The target was a bacterial DNA-deoxyinosine glycosylase.

Target sequence: MSTVTGFPPIANRHAIILILGSMPSIKSLQEQQYYAHPRNSFWPILTTLLAGKTDLDYEQRKSLLLENRIALWDVLNTCQRKGSLDSSIRNETTIVNDFNTFFKDYSGIEAVYFNGALAQQEYRKQVLPKLDKKFASIEHQRLPSTSPAMASLTREQKLRQWEVILEYL

Starting minibinder sequence: SRERAETRQEMRDSVEIFPYKMYLLTGALEYALNAADRDPKAIASTLASMRQVREGFEADYAALQAKYRSQ

Predicted starting complex, target first:
Amino acid sequence: MSTVTGFPPIANRHAIILILGSMPSIKSLQEQQYYAHPRNSFWPILTTLLAGKTDLDYEQRKSLLLENRIALWDVLNTCQRKGSLDSSIRNETTIVNDFNTFFKDYSGIEAVYFNGALAQQEYRKQVLPKLDKKFASIEHQRLPSTSPAMASLTREQKLRQWEVILEYL
Amino acid sequence: SRERAETRQEMRDSVEIFPYKMYLLTGALEYALNAADRDPKAIASTLASMRQVREGFEADYAALQAKYRSQ
């Protein structure tokens, strides 16, 4: 029997904001890349906002986040054993990442931005009740999901709402 | 009122979350059906998860609607 941890965060000690999704899609797990689905607008939006262009490979995308003081992670610690991803989706055996340790290690973080409603819901349910009160000053805001399942906004409308992350940078 | 606005937001959140969970589960089902080892337990588990997510949404949304109307 083997257990795999979810994605490690993309972060360094200079991070000021944290962007949180709920969990990776199957495509992201297969590729071992955050937001790997070609119709997910996360990278088009972030690379446009931070670099003014979209033709960056994954290593360049990661460097771009780190250079701009952005940390990236997920709320749920996704296990890659057979059946583990679907259990996380059901919330039957939800394992959340350790945010007390994370915020201690990345103590410059002042704001969290949720990529979609599920990430925010799981953080409020599973993380906030157990979060050390010394992290209470960290601000939170939900942004429209970059998932292709979020069809109610155009990419341009999502881009404009995502511009708020620049206020901390 | 603030209570009604909060309940309405929870209702909107439910309507956003349900299709997203189904999007993830259909991806997981496709993966399980196409995997070289094609584990019948993984397929059955994913199908059961889809039923539970649907049924949970139906119950949770009905409860939120009742709460909204009572405020």

All structures, contacts and rankings described here were predicted by computation, and none was measured in an experiment.

## Candidate 1: Thr46Asn

Thr46Asn, in the binder's second helix, ranked worse than the starting design, which remained the incumbent. Threonine had only grazed target Asp86, and asparagine found no lasting partner. The binder moved, forming new contacts with target Met23, Glu122 and Met150, but its Lys21 lost hold of target Ile89 and its Tyr23 left target Pro148. The small threonine may have helped seat the helix.

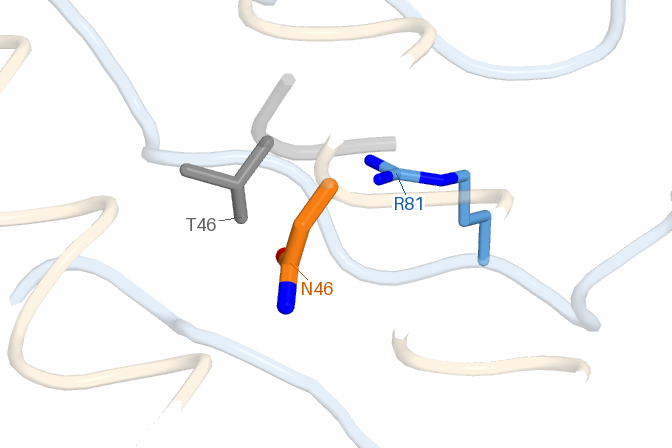
Thr46Asn near target Arg81, with the old binder laid onto the new pose, the old side chain in gray, the new one in orange and target residues in blue. Only one of the repeated predictions is pictured each time, with dashes for its possible hydrogen bonds; a bond that most other predictions lack is treated as absent in the text.

## Candidate 2: Leu24Glu

The first-helix substitution Leu24Glu ranked far worse. Leucine had rested against target Met23, Ser25 and Ile89, whereas the glutamate variant could not be placed reliably on the target. Burying a carboxylate in this largely nonpolar patch probably cost too much.

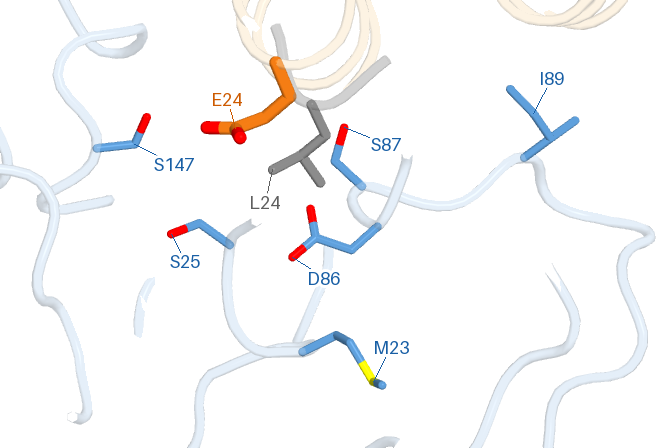
Leu24Glu with target Met23, Ser25, Asp86, Ser87, Ile89 and Ser147.

## Candidate 3: Ser49Leu

With Ser49Leu, in the second helix, the design ranked far worse. Serine had lain against target Arg90 and hydrogen-bonded to it. Leucine, larger and without a hydroxyl, kept neither interaction. The binder changed position, and both its Lys21 and Leu24 separated from target Ile89, so the disruption reached the other helix.

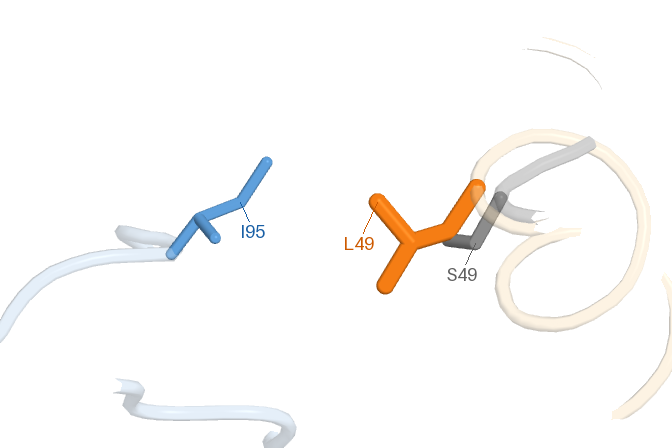
Ser49Leu near target Ile95, with the old binder laid onto the new pose.

## Candidate 4: Ser45Gly

Ser45Gly, also in the second helix, ranked worse than the incumbent. Serine had formed a hydrogen bond with target Asp86, which glycine only brushed. Loss of that bond was the simplest explanation, although glycine's flexibility may also have destabilized the helix.

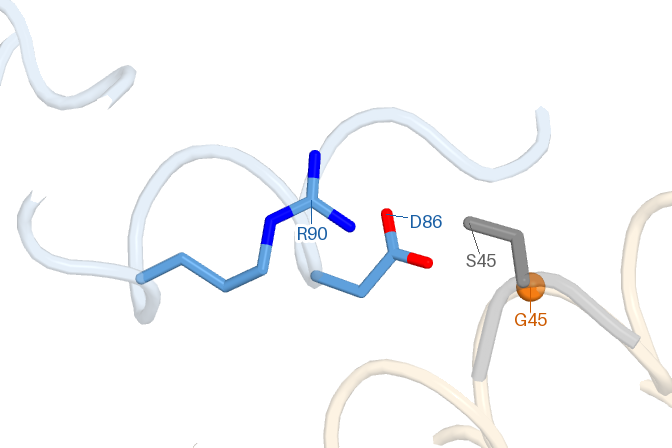
Ser45Gly with target Asp86 and Arg90.

## Candidate 5: Lys21Leu

The candidate carrying Lys21Leu ranked far worse. From the first helix, lysine had contacted target Ile89 and Leu118 and hydrogen-bonded to the Ile89 backbone. Leucine retained only a marginal contact with Leu118.

The binder settled differently, reaching target Met23, Ile26 and Thr94 through its second helix, while its Leu24 and Leu25 left Ile89 and its Ser49 lost the bond to target Arg90. Lysine's long carbon chain and terminal amine appeared to anchor the original arrangement.

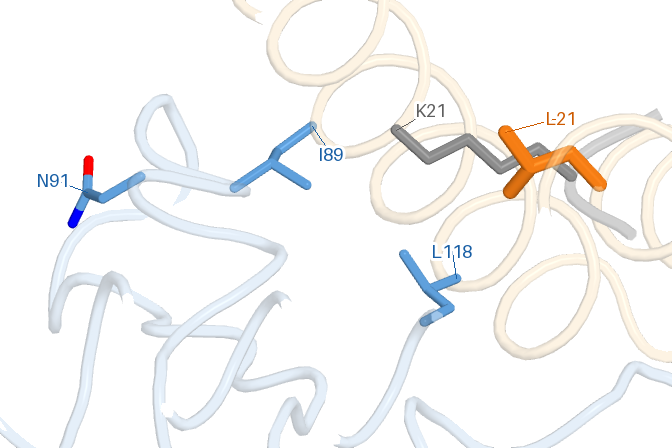
Lys21Leu with target Ile89, Asn91 and Leu118.

## Candidate 6: Ile17Glu

Ile17Glu, in the first helix, ranked far worse. Isoleucine had fitted against a helical stretch of the target comprising Ala117, Leu118 and Gln121. With glutamate, no dependable binding arrangement emerged, suggesting that a charged side chain could not substitute for this close nonpolar fit.

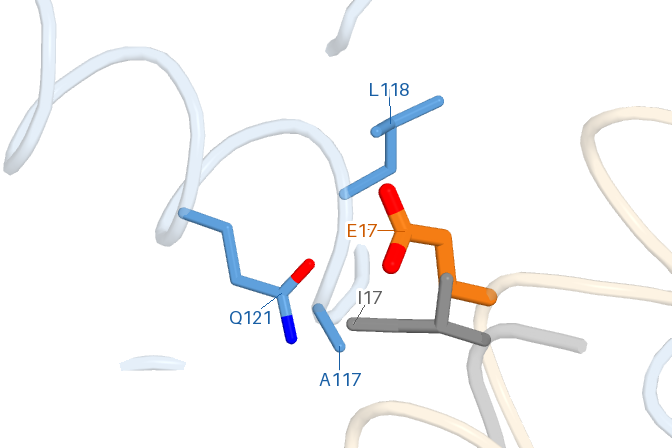
Ile17Glu with target Ala117, Leu118 and Gln121.

## Candidate 7: Tyr23Phe

Tyr23Phe, in the first helix, ranked better and became the incumbent. Phenylalanine preserved the tyrosine's contacts with target His37, Pro148 and Ala149, and binder Tyr20 gained a hydrogen bond to target Ser22. The ring was evidently sufficient for this loop surface. Removing the hydroxyl may have avoided burying an unpaired polar group, or allowed the neighboring side chains to settle more closely.

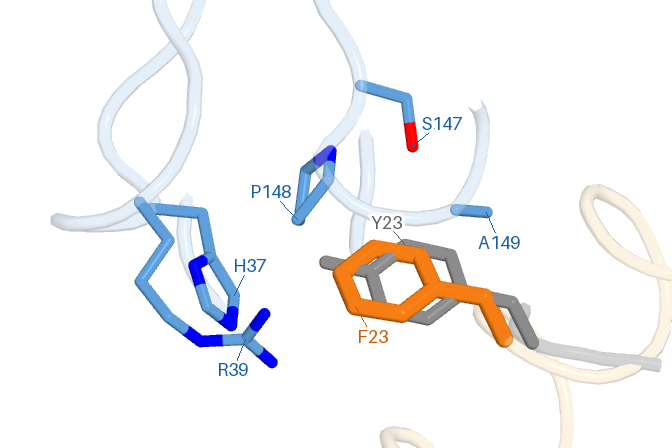
Tyr23Phe with target His37, Arg39, Ser147, Pro148 and Ala149.

## Candidate 8: Glu3Ala

Glu3Ala left the ranking essentially unchanged and was not retained. Neither side chain engaged the target from this position near the start of the first helix, consistent with a site that had little influence on the interface.

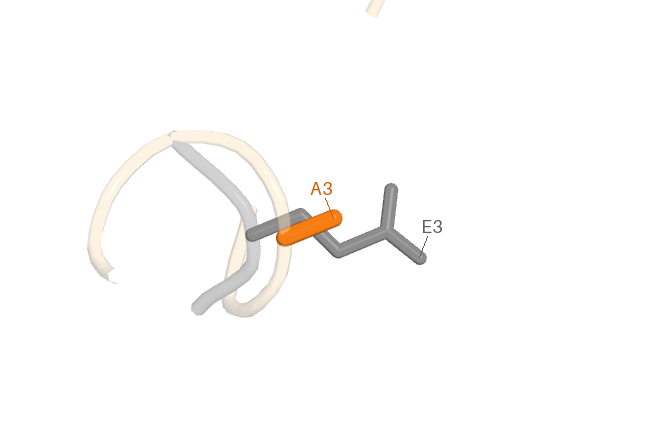
Glu3Ala, with no target residue close enough to be drawn.

## Candidate 9: Asp37Glu

In the binder's loop, Asp37Glu ranked far worse, and the complex could no longer be modelled with confidence. Asp37 had formed a salt bridge with target Lys82 in the starting design but had no persistent partner in the incumbent. The contacts therefore did not explain the result. Since the charge was preserved, aspartate's shorter side chain may have mattered for the shape of the loop.

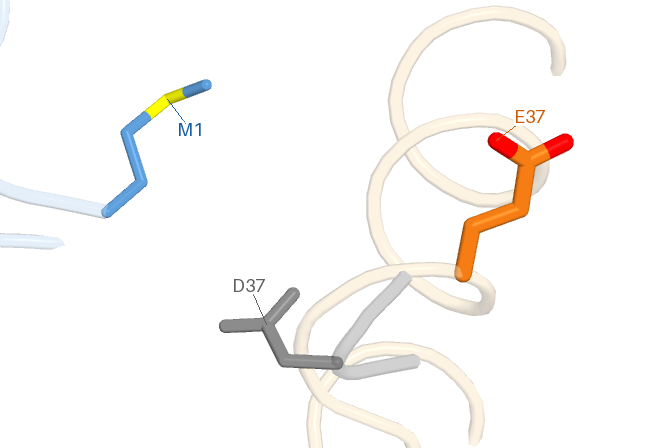
Asp37Glu near target Met1, with the variant laid onto the earlier design's pose.

## Candidate 10: Tyr31His

Tyr31His, late in the first helix, ranked about level with the incumbent and was not carried forward. Tyrosine had leaned against target Ile26 and Gln30. Histidine kept the Ile26 contact and hydrogen-bonded to Gln30. Elsewhere, binder Asp39 gained a salt bridge with target Lys82, and binder Gln52 stopped resting against target Arg90. Either ring appeared to suit this partly polar site, and the added polar interactions brought no net benefit.

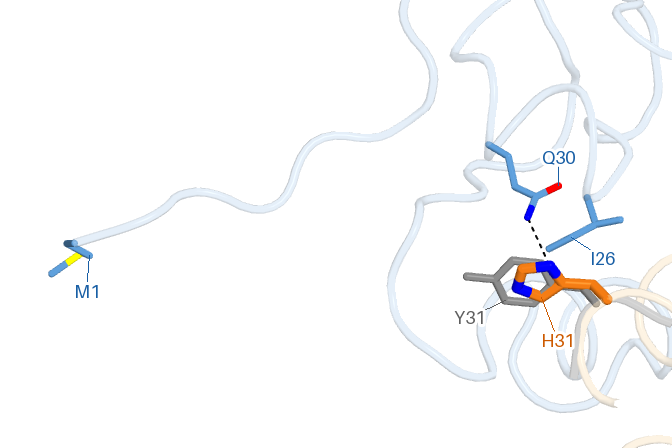
Tyr31His with target Met1, Ile26 and Gln30.

## Candidate 11: Ser49Lys

Introducing Ser49Lys made the design rank worse. Serine's hydrogen bond and close contact with target Arg90 disappeared, and lysine formed nothing durable in their place. In the repositioned binder, Asp37 and Asp39 met Arg90 instead, while Lys21 and Leu24 left target Ile89. Charge repulsion may have contributed, but neutral leucine had also displaced the binder, pointing to a need for serine's small size or its hydroxyl.

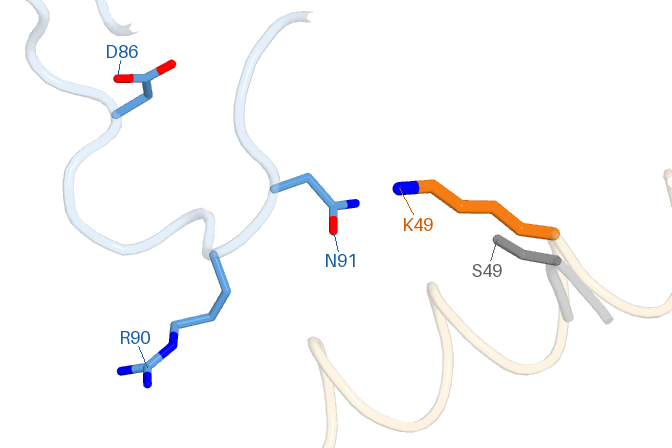
Ser49Lys with target Asp86, Arg90 and Asn91.

## Candidate 12: Asp37Tyr

Asp37Tyr ranked far worse and yielded no reliable model of the complex. Again, the incumbent's aspartate had no regular target contact whose loss could explain this. Two very different replacements had now produced the same outcome, supporting a possible structural role for aspartate, which often stabilizes turns by bonding to nearby backbone groups.

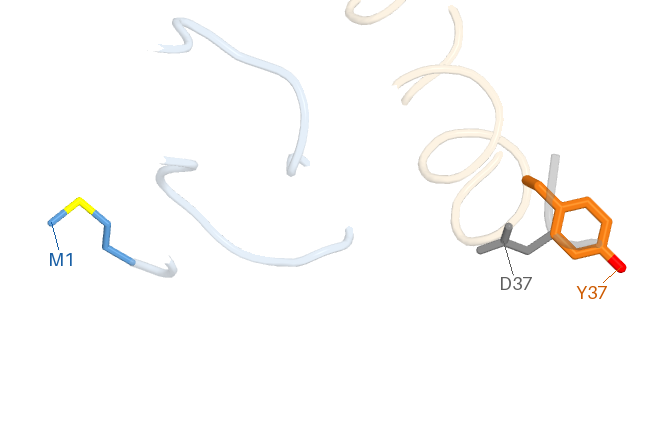
Asp37Tyr near target Met1.

## Candidate 13: Lys21Met

Lys21Met ranked far worse than the incumbent. Methionine maintained neither lysine's contacts with target Ile89 and Leu118 nor its hydrogen bond to the Ile89 backbone. As the binder moved, its Glu16, Tyr20 and Leu24 lost interactions with target Ala117, Ser22 and Ile89, respectively. A new salt bridge between binder Asp60 and target Lys125 did not compensate. Methionine resembles lysine in being long and unbranched, so this result and the leucine result together implicated the missing amine.

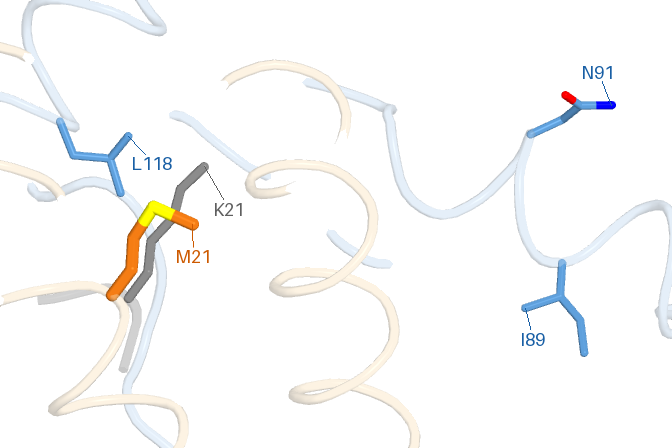
Lys21Met with target Ile89, Asn91 and Leu118.

## Candidate 14: Ile17Leu

With Ile17Leu, the candidate ranked far worse. Isoleucine's fit against target Ala117, Leu118 and Gln121 gave way to a complex with no trustworthy placement. Leucine has the same size and nonpolar character but branches one carbon farther from the backbone. Taken with the glutamate result, this suggested that the site required isoleucine's particular shape as well as its hydrophobicity.

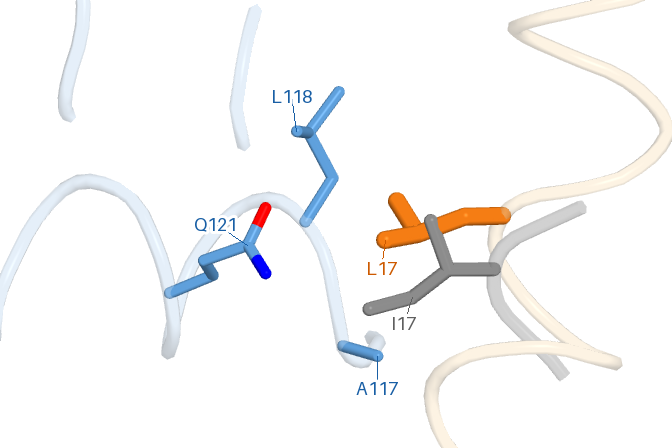
Ile17Leu with target Ala117, Leu118 and Gln121.

## Candidate 15: Pro19Asn

The first-helix substitution Pro19Asn ranked better and joined Tyr23Phe in a new incumbent. Both proline and asparagine made only glancing contact with target Ala149, and binder Tyr20 lost its hydrogen bond to target Ser22, so the contacts did not account for the gain. Proline lacks the backbone amide hydrogen needed for regular helical bonding. Replacing it may have relieved strain in the helix that carried most of the interface.

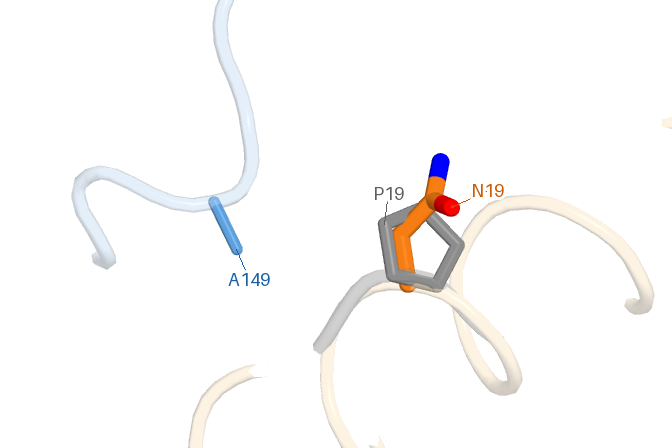
Pro19Asn with target Ala149.

## Candidate 16: Tyr20Ile

Tyr20Ile, at the next position along the helix, ranked worse. Tyrosine had spanned target Leu118 and Ser147, whereas isoleucine contacted Leu118 and Met150. The binder slid, bringing its Glu16 to Met150 and its Asp37 into a salt bridge with target Arg90, but drawing its Lys21 and Leu24 away from target Ile89. The long aromatic side chain probably helped keep the helix aligned.

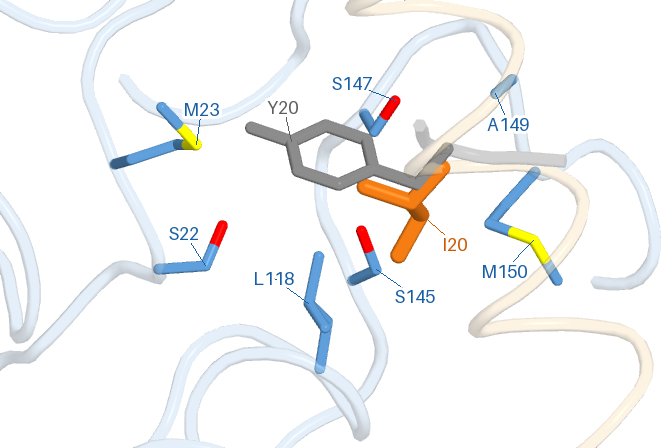
Tyr20Ile with target Ser22, Met23, Leu118, Ser145, Ser147, Ala149 and Met150.

## Candidate 17: Leu24Met

Leu24Met made no appreciable difference to the ranking, and leucine was kept. Methionine reproduced the contacts with target Met23, Ser25 and Ile89. In contrast to glutamate, a flexible nonpolar side chain of similar volume seemed to fill the site adequately.

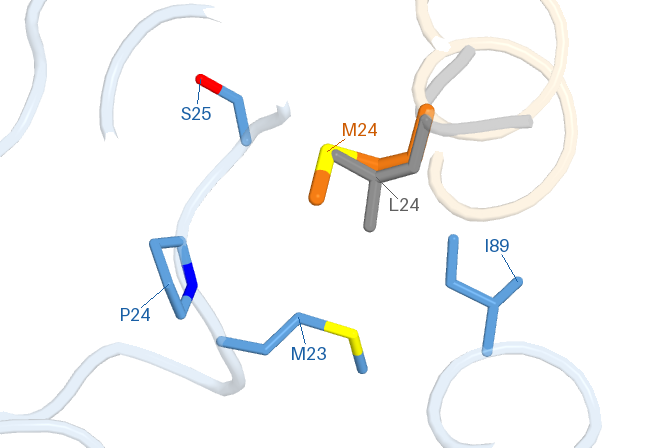
Leu24Met with target Met23, Pro24, Ser25 and Ile89.

## Candidate 18: Thr46Phe

The Thr46Phe candidate ranked worse. In this incumbent, threonine hydrogen-bonded to target Asp86, which phenylalanine merely skimmed. Binder Gln52 gained a hydrogen bond to the backbone of target Arg90, but binder Lys21 lost target Ile89 and binder Tyr31 lost target Gln30. Since asparagine had also ranked worse, a compact, hydroxyl-bearing side chain appeared to suit this position beside the target's acidic residue.

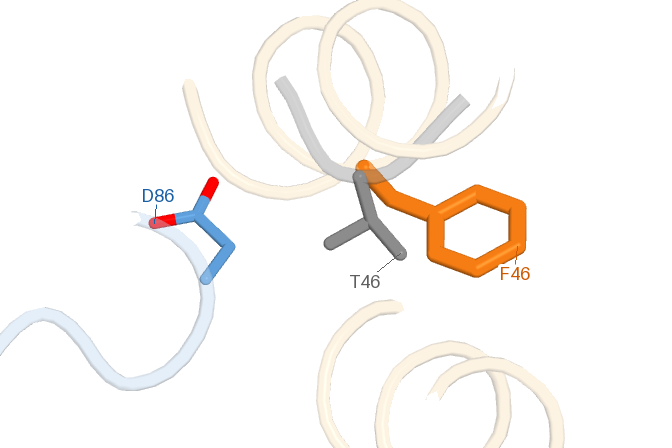
Thr46Phe with target Asp86.

## Candidate 19: Leu24Tyr

Leu24Tyr ranked worse, leaving the incumbent in place. Tyrosine kept leucine's contacts with target Ser25 and Ile89 but exchanged Met23 for Ile26. The larger, rigid ring probably fitted the site less well than leucine or methionine, although it was less disruptive than a charged glutamate.

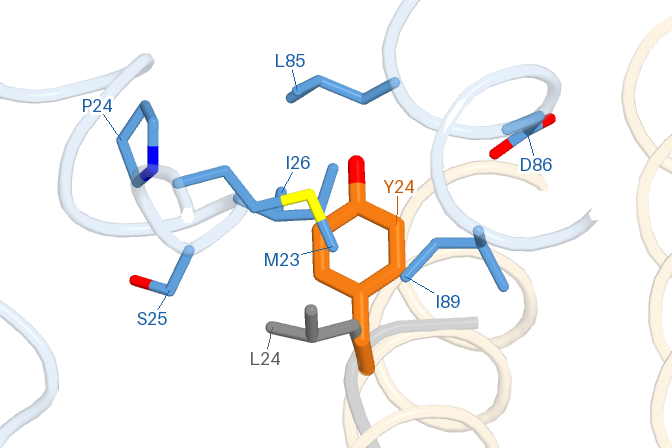
Leu24Tyr with target Met23, Pro24, Ser25, Ile26, Leu85, Asp86 and Ile89.

## The final design and the target's preferences

The best design carried Tyr23Phe and Pro19Asn. It ranked far better than the starting design, and its interface was predicted with confidence.

Final minibinder sequence: SRERAETRQEMRDSVEIFNYKMFLLTGALEYALNAADRDPKAIASTLASMRQVREGFEADYAALQAKYRSQ

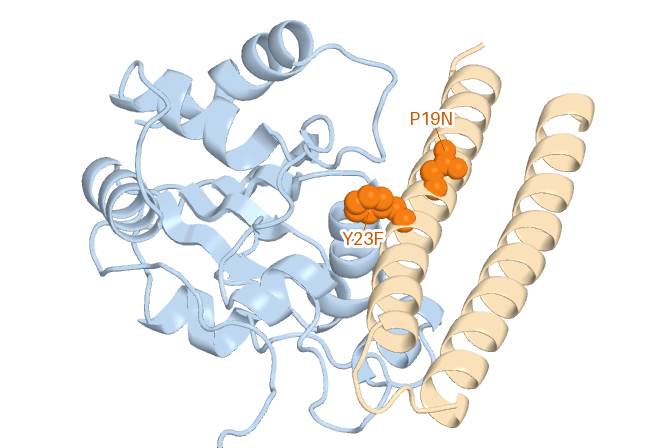
The whole final complex, with the target in pale blue, the binder in pale orange and the side chains that differ from the start as orange spheres.

The predictions favored a closely fitted first helix. On the binder, this meant isoleucine at position 17 against target Ala117, Leu118 and Gln121, tyrosine at 20 against Leu118 and Ser147, and phenylalanine at 23 against His37, Pro148 and Ala149. Position 21 called for lysine, which bonded to the backbone of target Ile89, and position 24 for leucine or methionine against target Met23, Ser25 and Ile89. Asparagine was preferred to proline at 19, and position 31 accepted tyrosine or histidine. Binder Asp13, Glu16 and Leu25 also contacted the target, at Arg142, Ala117 and Ile89 respectively, but were never varied.

On the second helix, the predictions favored small hydroxyl-bearing residues: Thr46 for target Asp86 and Ser49 for target Arg90. Ser45 was also preferred to glycine, although it was not among the final design's contacts.

The changes to avoid were charge or a bulky ring at binder position 24, even the conservative leucine at 17, nonpolar replacements for Lys21, larger side chains at 46 and 49, and replacement of the loop residue Asp37. Every candidate in which the binder lost contacts with target Ile89 ranked worse, whatever it gained elsewhere, so the predictions favored preserving that anchor over adding contacts at the edges.